Target, a lithostathine-like protein from shrews (Soricidae): MLMLPSKALPGMCWSLLPCLMTLSQVQGEQLLDTTPLTGRICPNGFMVYASHCYSFYTTPSTWMQASMDCQKWPSGQLVSILSESEASFVASLIRSNVNIYYYVWIGLYDPTEGSQPNGIGWEWSTNDMLKYRAWEVIPPSLPDPGFCGIVTESSGFRKWKDYNCDLKLPYVCKFKY

Starting binder: QSSALAALRGMSPKELKKAFKALLKYMKKNGLASDEAIDAQLARVDGDDDDDEAVSAEVARRALFFLSFFYRQQLRRQQ

Structure prediction before any mutation:
Amino acid sequence: MLMLPSKALPGMCWSLLPCLMTLSQVQGEQLLDTTPLTGRICPNGFMVYASHCYSFYTTPSTWMQASMDCQKWPSGQLVSILSESEASFVASLIRSNVNIYYYVWIGLYDPTEGSQPNGIGWEWSTNDMLKYRAWEVIPPSLPDPGFCGIVTESSGFRKWKDYNCDLKLPYVCKFKY
Amino acid sequence: QSSALAALRGMSPKELKKAFKALLKYMKKNGLASDEAIDAQLARVDGDDDDDEAVSAEVARRALFFLSFFYRQQLRRQQ
């Protein structure tokens, strides 16, 4: 693929599939509270935990598409999960939906693509340190491993698995407000 | 291959921004992400002040991230 990468142009049609983009409407309330006694101000449709805002989007997206969508806000990223209490909050956010979801994108990915053992190469897209670990199965969980991270309904959305980055899933965004 | 990713890492910030802008336009034309998300990134690239090194570096880092991810995915699909 020498010529294609050196052009650095997305003339390749691999991700051109005109995948439906079902709009997931963030049902928002305008949160213009100027008295942040709790130290938080989140836009409409976002839930608050600690010093961050979170939202769950149901439009099926690849990991890259979801990451880009979360970045529409200045500090927005796919969610990092840095503690058990944050894991519980994110799980509650996902479970509060009417529909049944089995896999949801989070901000985990492996830029080393499996060259490091025991999940060592994995990173949060937020650049948070990966100290809290909640692997349901330490990667690789499948013979054809994925290099993006999900939370699973089977773990109550509290544990992580590696998954194929090209598959389309709902996702959770996190940003500091 | 890894040589393609190495080429991306050697690109100047201007080259990275140009390539990323092309990727964004491609994604928008083909509906590969929300128009809102793509337009936000395009606005950052177009509004980048080359004289503000911190802002320009952040735009270049985002460009490198998405371009690298895109090429990794393309390489994997061809295998």

All structures and changes in binding described here are computed predictions, none confirmed by measurement.

## Mutant 1: A22F/Q74G/R77F

In the starting binder, our first incumbent, Arg77 on helix 4 forms a salt bridge with target Asp166, while Ala22 and Gln74 make no lasting contact. The mutant's predicted affinity comes out far behind. No reliable pose emerges, so contacts cannot explain why. Glycine may loosen the end of helix 4, or the new rings may fit poorly.

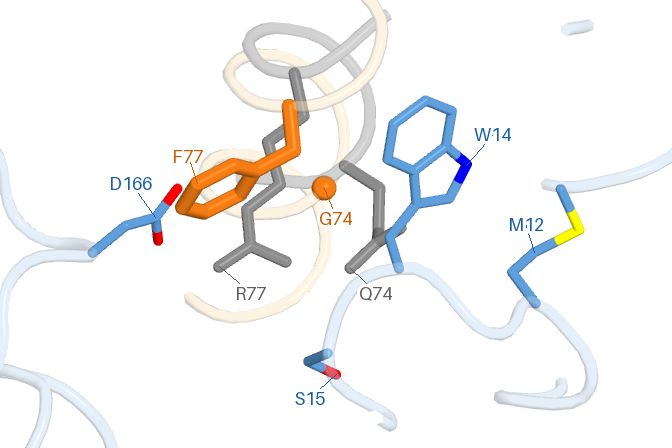
R77F and Q74G on the incumbent's pose, with old side chains gray, new ones orange, and target Met12, Trp14, Ser15 and Asp166 blue. In every panel, a dashed line is a polar contact in that particular model; only those that persist from model to model count as bonds in the text.

## Mutant 2: F66T/Q73L

On binder helix 4, Phe66 lies against target Met64, Ser67, Met68 and Gln71, and Gln73 grazes target Cys165 and Asp166. Incorporating these edits is predicted to reduce affinity. In a shifted pose, Leu73 meets target Met64, but Thr66 only brushes the two methionines. Threonine is probably too small to replace the ring.

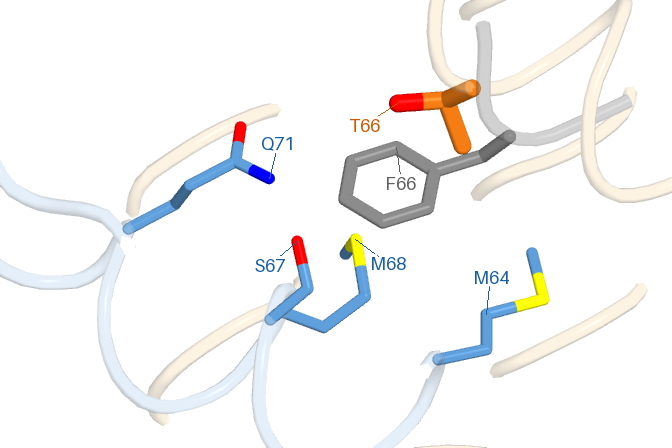
F66T beside target Met64, Ser67, Met68 and Gln71.

## Mutant 3: G31N/R44H/R76K

Binder Arg44 hydrogen-bonds to the backbone of target Gln71, Arg76 pairs with target Glu113 and rests on Phe147, and loop residue Gly31 has no steady partner. Modelled binding strength shrinks sharply. His44 loses the hydrogen bond, and Lys76 merely skims target Pro145 and Phe147. Arginine's reach may matter at either site.

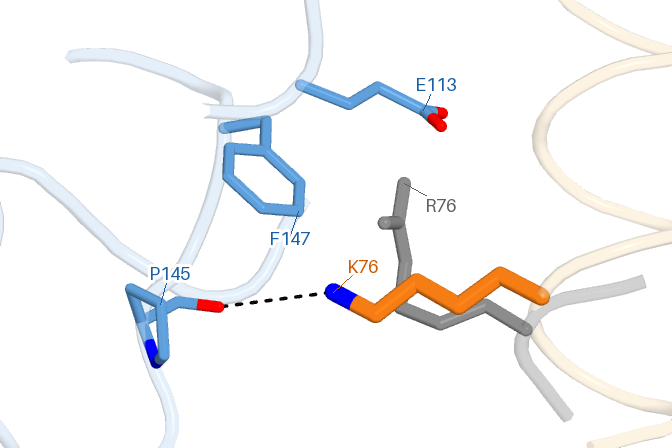
R76K beside target Glu113, Pro145 and Phe147.

## Mutant 4: L24S/F70W

Binder Leu24 and Phe70 cover target Met68 and Met64, respectively. Note that these edits are expected to weaken the complex greatly. The binder can no longer be placed with confidence. Serine may give up needed nonpolar surface, or tryptophan may crowd the site.

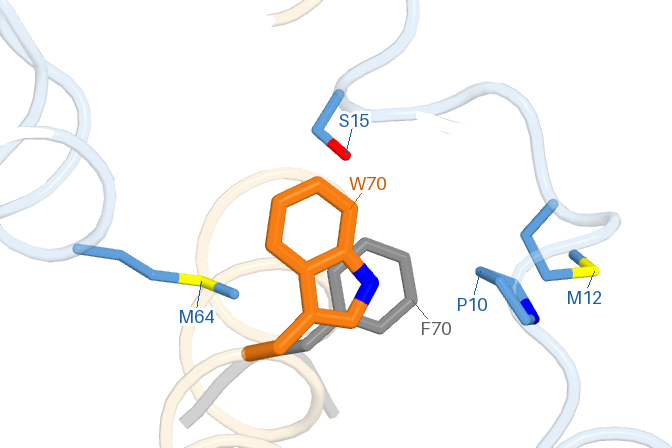
F70W on the incumbent's pose, near target Pro10, Met12, Ser15 and Met64.

## Mutant 5: I38K/F69E/L75V

Binder Phe69 nestles among target Trp63, Met64, Cys148 and Cys165. Ile38 grazes target Met68, and Leu75 has no steady partner. Predicted affinity falls far behind the incumbent's, with no dependable pose. Burying a charge is costly, so glutamate in this nonpolar patch is a plausible cause, though the other edits may contribute.

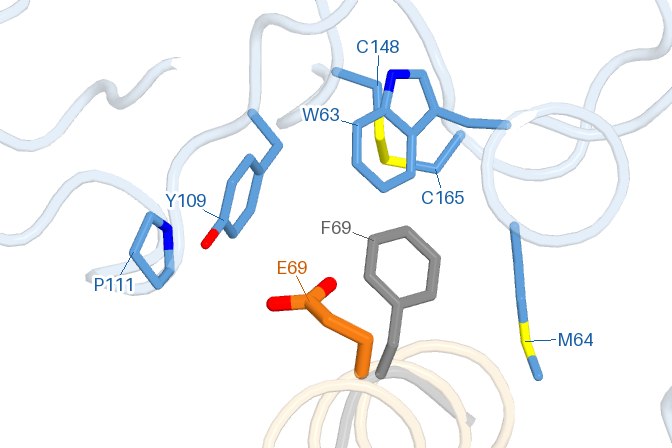
F69E on the incumbent's pose, near target Trp63, Met64, Cys148 and Cys165.

## Mutant 6: S68G/R77K

On binder helix 4, Ser68 makes no lasting contact and Arg77 pairs with target Asp166. Incorporating these edits should, by prediction, leave affinity about the same. Lys77 loses the salt bridge, while a shift lets binder Arg62 hydrogen-bond to target Gln71. The bridge seems dispensable, or its loss is offset. The incumbent stays.

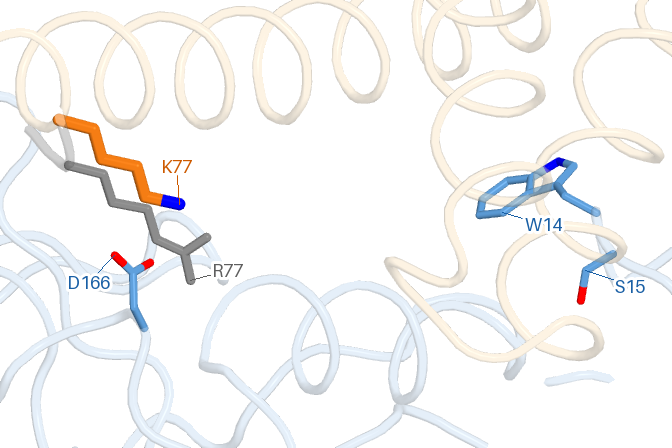
R77K near target Trp14, Ser15 and Asp166.

## Mutant 7: Q74M/R76Q/R77Y

Binder Arg76 and Arg77 form salt bridges with target Glu113 and Asp166, while Gln74 has no steady partner. Computed binding strength drops steeply, and the pose is uncertain. Removing both positive charges opposite these acidic residues may cost more than removing one, although the new side chains could also fit badly.

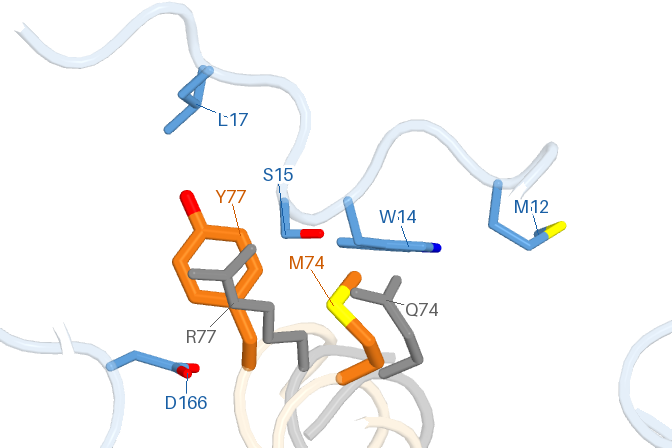
R77Y and Q74M on the incumbent's pose, near target Met12, Trp14 and Asp166.

## Mutant 8: L24V/Q78M

Leu24 on binder helix 2 touches target Met68, and Gln78 makes no lasting contact. These edits are expected to weaken the complex severely. Without a trustworthy pose the cause is unclear, but both mutants that shorten Leu24 fare badly, suggesting that its length matters.

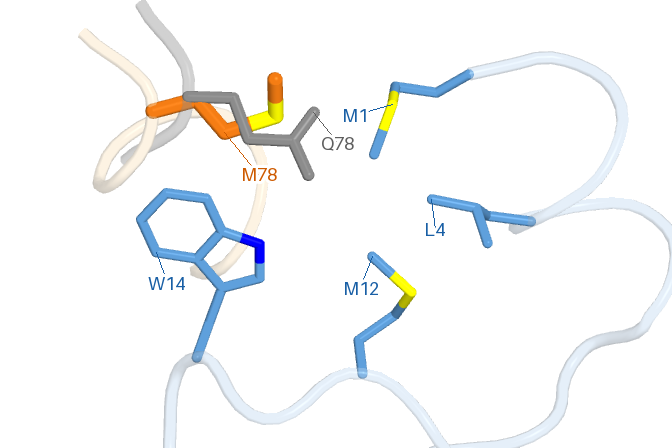
Q78M on the incumbent's pose, near target Met1, Leu4, Met12 and Trp14.

## Mutant 9: A19M/F69Y/R72H

Binder Phe69 occupies the patch around target Trp63, Arg72 lies along target Pro111 and Glu113, and Ala19 has no steady partner. Predicted affinity comes out far behind, and no convincing pose is found. Tyrosine's hydroxyl may suit the nonpolar patch poorly, or histidine may lack the reach of arginine.

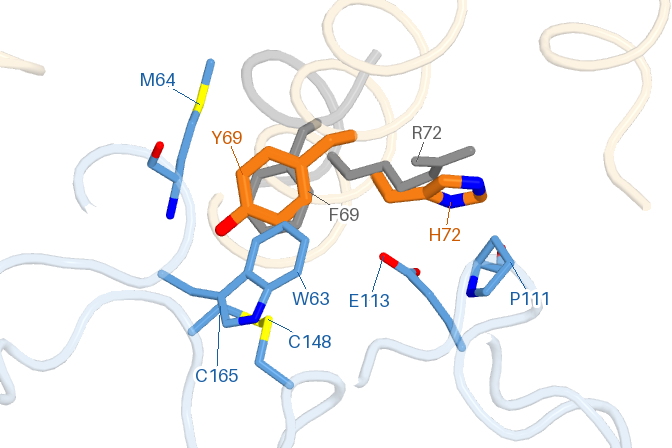
F69Y and R72H near target Trp63, Met64, Pro111 and Glu113.

## Mutant 10: L23Y/E36Q/R77T

Binder Leu23 grazes target Met64, while Glu36 and Arg77 pair with target Lys72 and Asp166. Incorporating these edits hardly alters predicted affinity, so the incumbent stays. Tyr23 still only grazes, Gln36 still leans on target Lys72, and binder Phe70 slips off Met64. Both salt bridges disappear, suggesting that neither is essential.

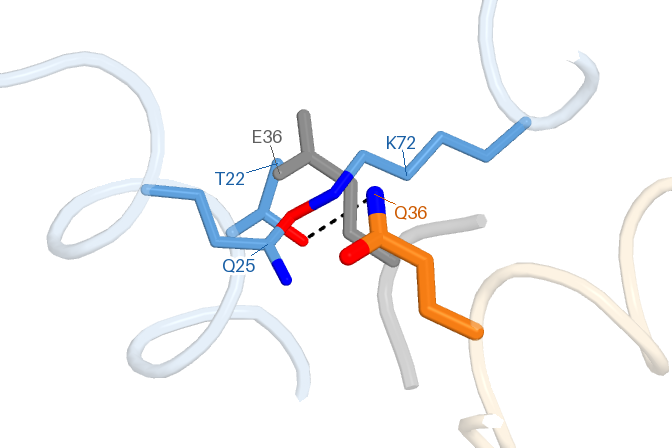
E36Q near target Thr22, Gln25 and Lys72.

## Mutant 11: F66Y/R77P

Binder Phe66 covers the target helix from Met64 to Gln71, and Arg77 pairs with target Asp166. Modelled binding strength shrinks. Tyr66 keeps the packing and adds hydrogen bonds to target Ser67 and Gln71, but the pose moves and the bridges to target Lys72 and Asp166 vanish. The new bonds may not repay burying a hydroxyl, or proline may distort helix 4.

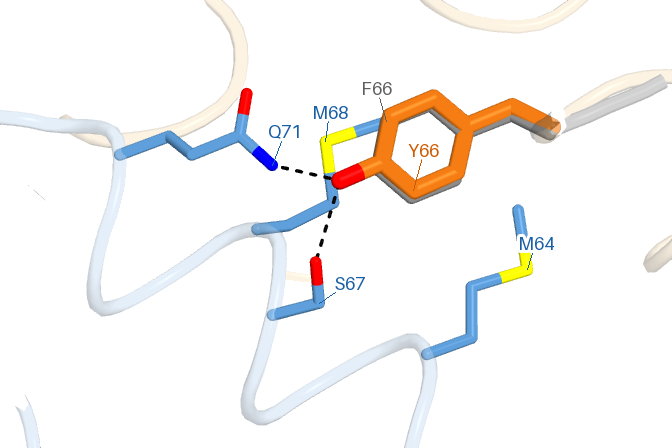
F66Y with the incumbent laid onto the new pose, beside target Met64, Ser67, Met68 and Gln71.

## Mutant 12: L23M/F65N

Binder Phe65 rests against target Trp63 and Tyr109, and Leu23 brushes target Met64. Note that this pair is expected to weaken the complex greatly. No reliable pose results. A small, polar asparagine is probably a poor partner for two aromatic rings, though its effect is not isolated.

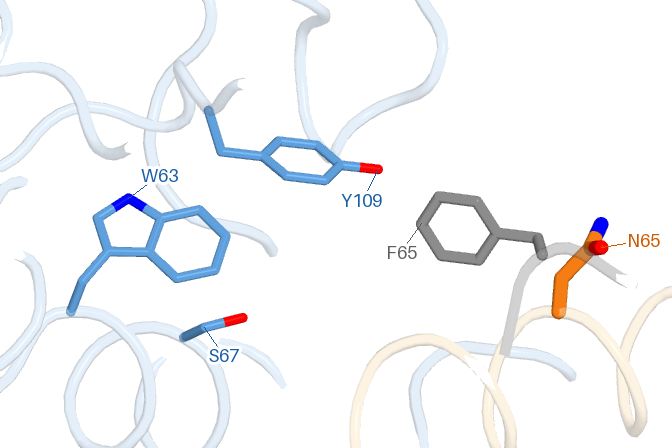
F65N near target Trp63, Ser67 and Tyr109.

## Mutant 13: M27L/I38V

Met27 on binder helix 2 contacts target Met64 and Met68, and Ile38 on helix 3 just reaches the latter. Predicted affinity comes out ahead, and this mutant becomes the incumbent. The pose shifts but both positions keep their partners, so contacts do not explain the gain. Leucine, being less flexible than methionine, may lose less freedom on binding.

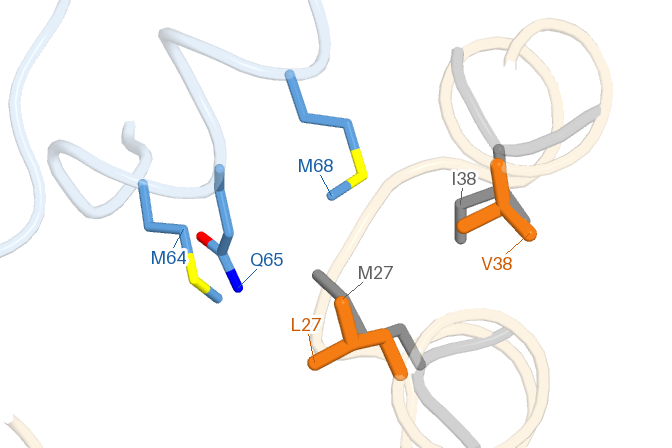
M27L and I38V beside target Met64, Gln65 and Met68.

## Mutant 14: E15Q/L23F

In the new incumbent, neither Glu15 nor Leu23 on helix 2 touches the target steadily. Incorporating these edits is predicted to boost affinity, and both carry forward. In an adjusted pose, Phe23 settles against target Met64, while Gln15 remains without a partner. The ring plausibly extends the nonpolar interface, although the charge change may also help.

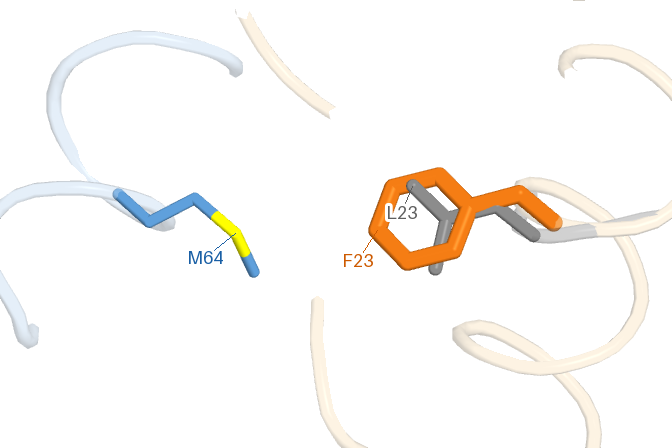
L23F with the earlier binder laid onto the new pose, beside target Met64.

## Mutant 15: A33S/Q41L/F65L

Binder Ala33 skims target Gln65 and Met68, Gln41 touches target Met68 and hydrogen-bonds to Gln71, and Phe65 meets target Trp63 and Tyr109. Computed binding strength shrinks sharply. Both leucines keep those neighbours, but the hydrogen bond goes, and the shifted binder loses its contacts from Arg76 to target Phe147 and from Arg77 to Asp166. New contacts, including binder Arg61 with target Ser125 and Asn127, apparently cannot make up for these losses and the missing ring.

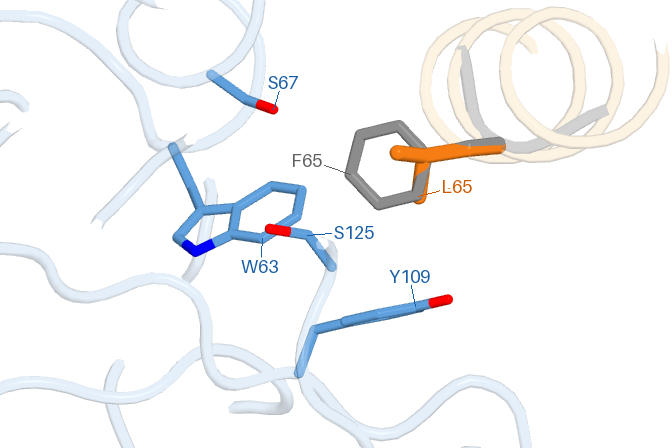
F65L with the incumbent laid onto the new pose, near target Trp63, Ser67, Tyr109 and Ser125.

## Mutant 16: E36D/E58D/Q73S

Binder Glu36 pairs with target Lys72 but also sits near the like charge of target Asp69. Gln73 grazes target Cys165 and Asp166, and Glu58 has no steady partner. These edits are expected to strengthen the complex, and all are kept. As the pose shifts, Asp36 only brushes target Lys72 and Ser73 hydrogen-bonds to target Asp166. Reduced repulsion, the new bond, or both may be responsible.

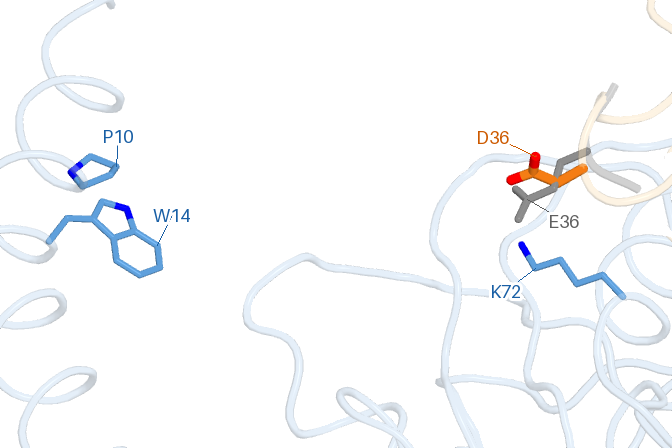
E36D near target Pro10, Trp14 and Lys72.

## What the predictions favor

The best design is mutant 16, which carries E15Q/L23F/M27L/E36D/I38V/E58D/Q73S. Its interface is modelled with confidence, and it is predicted to bind far better than the start.

Final binder: QSSALAALRGMSPKQLKKAFKAFLKYLKKNGLASDDAVDAQLARVDGDDDDDEAVSADVARRALFFLSFFYRSQLRRQQ

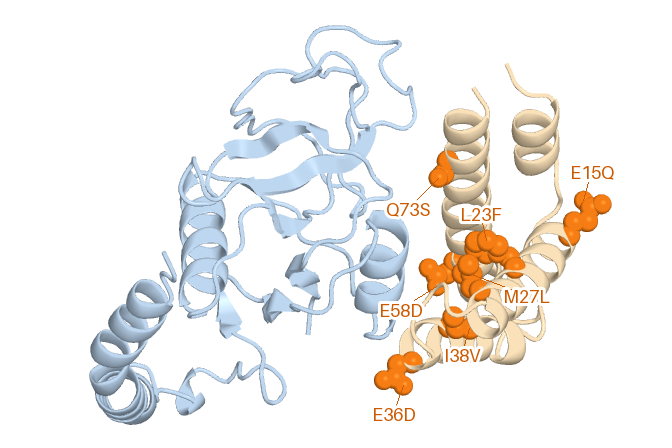
The final complex, with the target pale blue, the binder pale orange and side chains that differ from the start as orange spheres.

The predictions favor a nonpolar cover over target Met64 and Met68, supplied by binder Phe23, Leu24, Leu27, Phe66 and Phe70. Beside it, they favor phenylalanine at binder positions 65 and 69, facing the patch around target Trp63.

Polar contacts surround this core. Binder Gln41, Arg44 and Arg62 hydrogen-bond to target Gln71, and the binder's loop holds target Gln65 and Asp69 through the Leu32 backbone and Ser34. Long arginines at binder positions 72 and 76 reach target Glu113, and a small serine at 73 bonds to target Asp166. The salt bridges from binder positions 36 and 77 appear less important.

Because the edits come in groups, single-position lessons remain inferences. Still, the predictions argue against shrinking the core rings or Leu24, adding charges or hydroxyls to the central positions 66 and 69, shortening Arg44 or Arg76, and placing an acidic group close to target Asp69.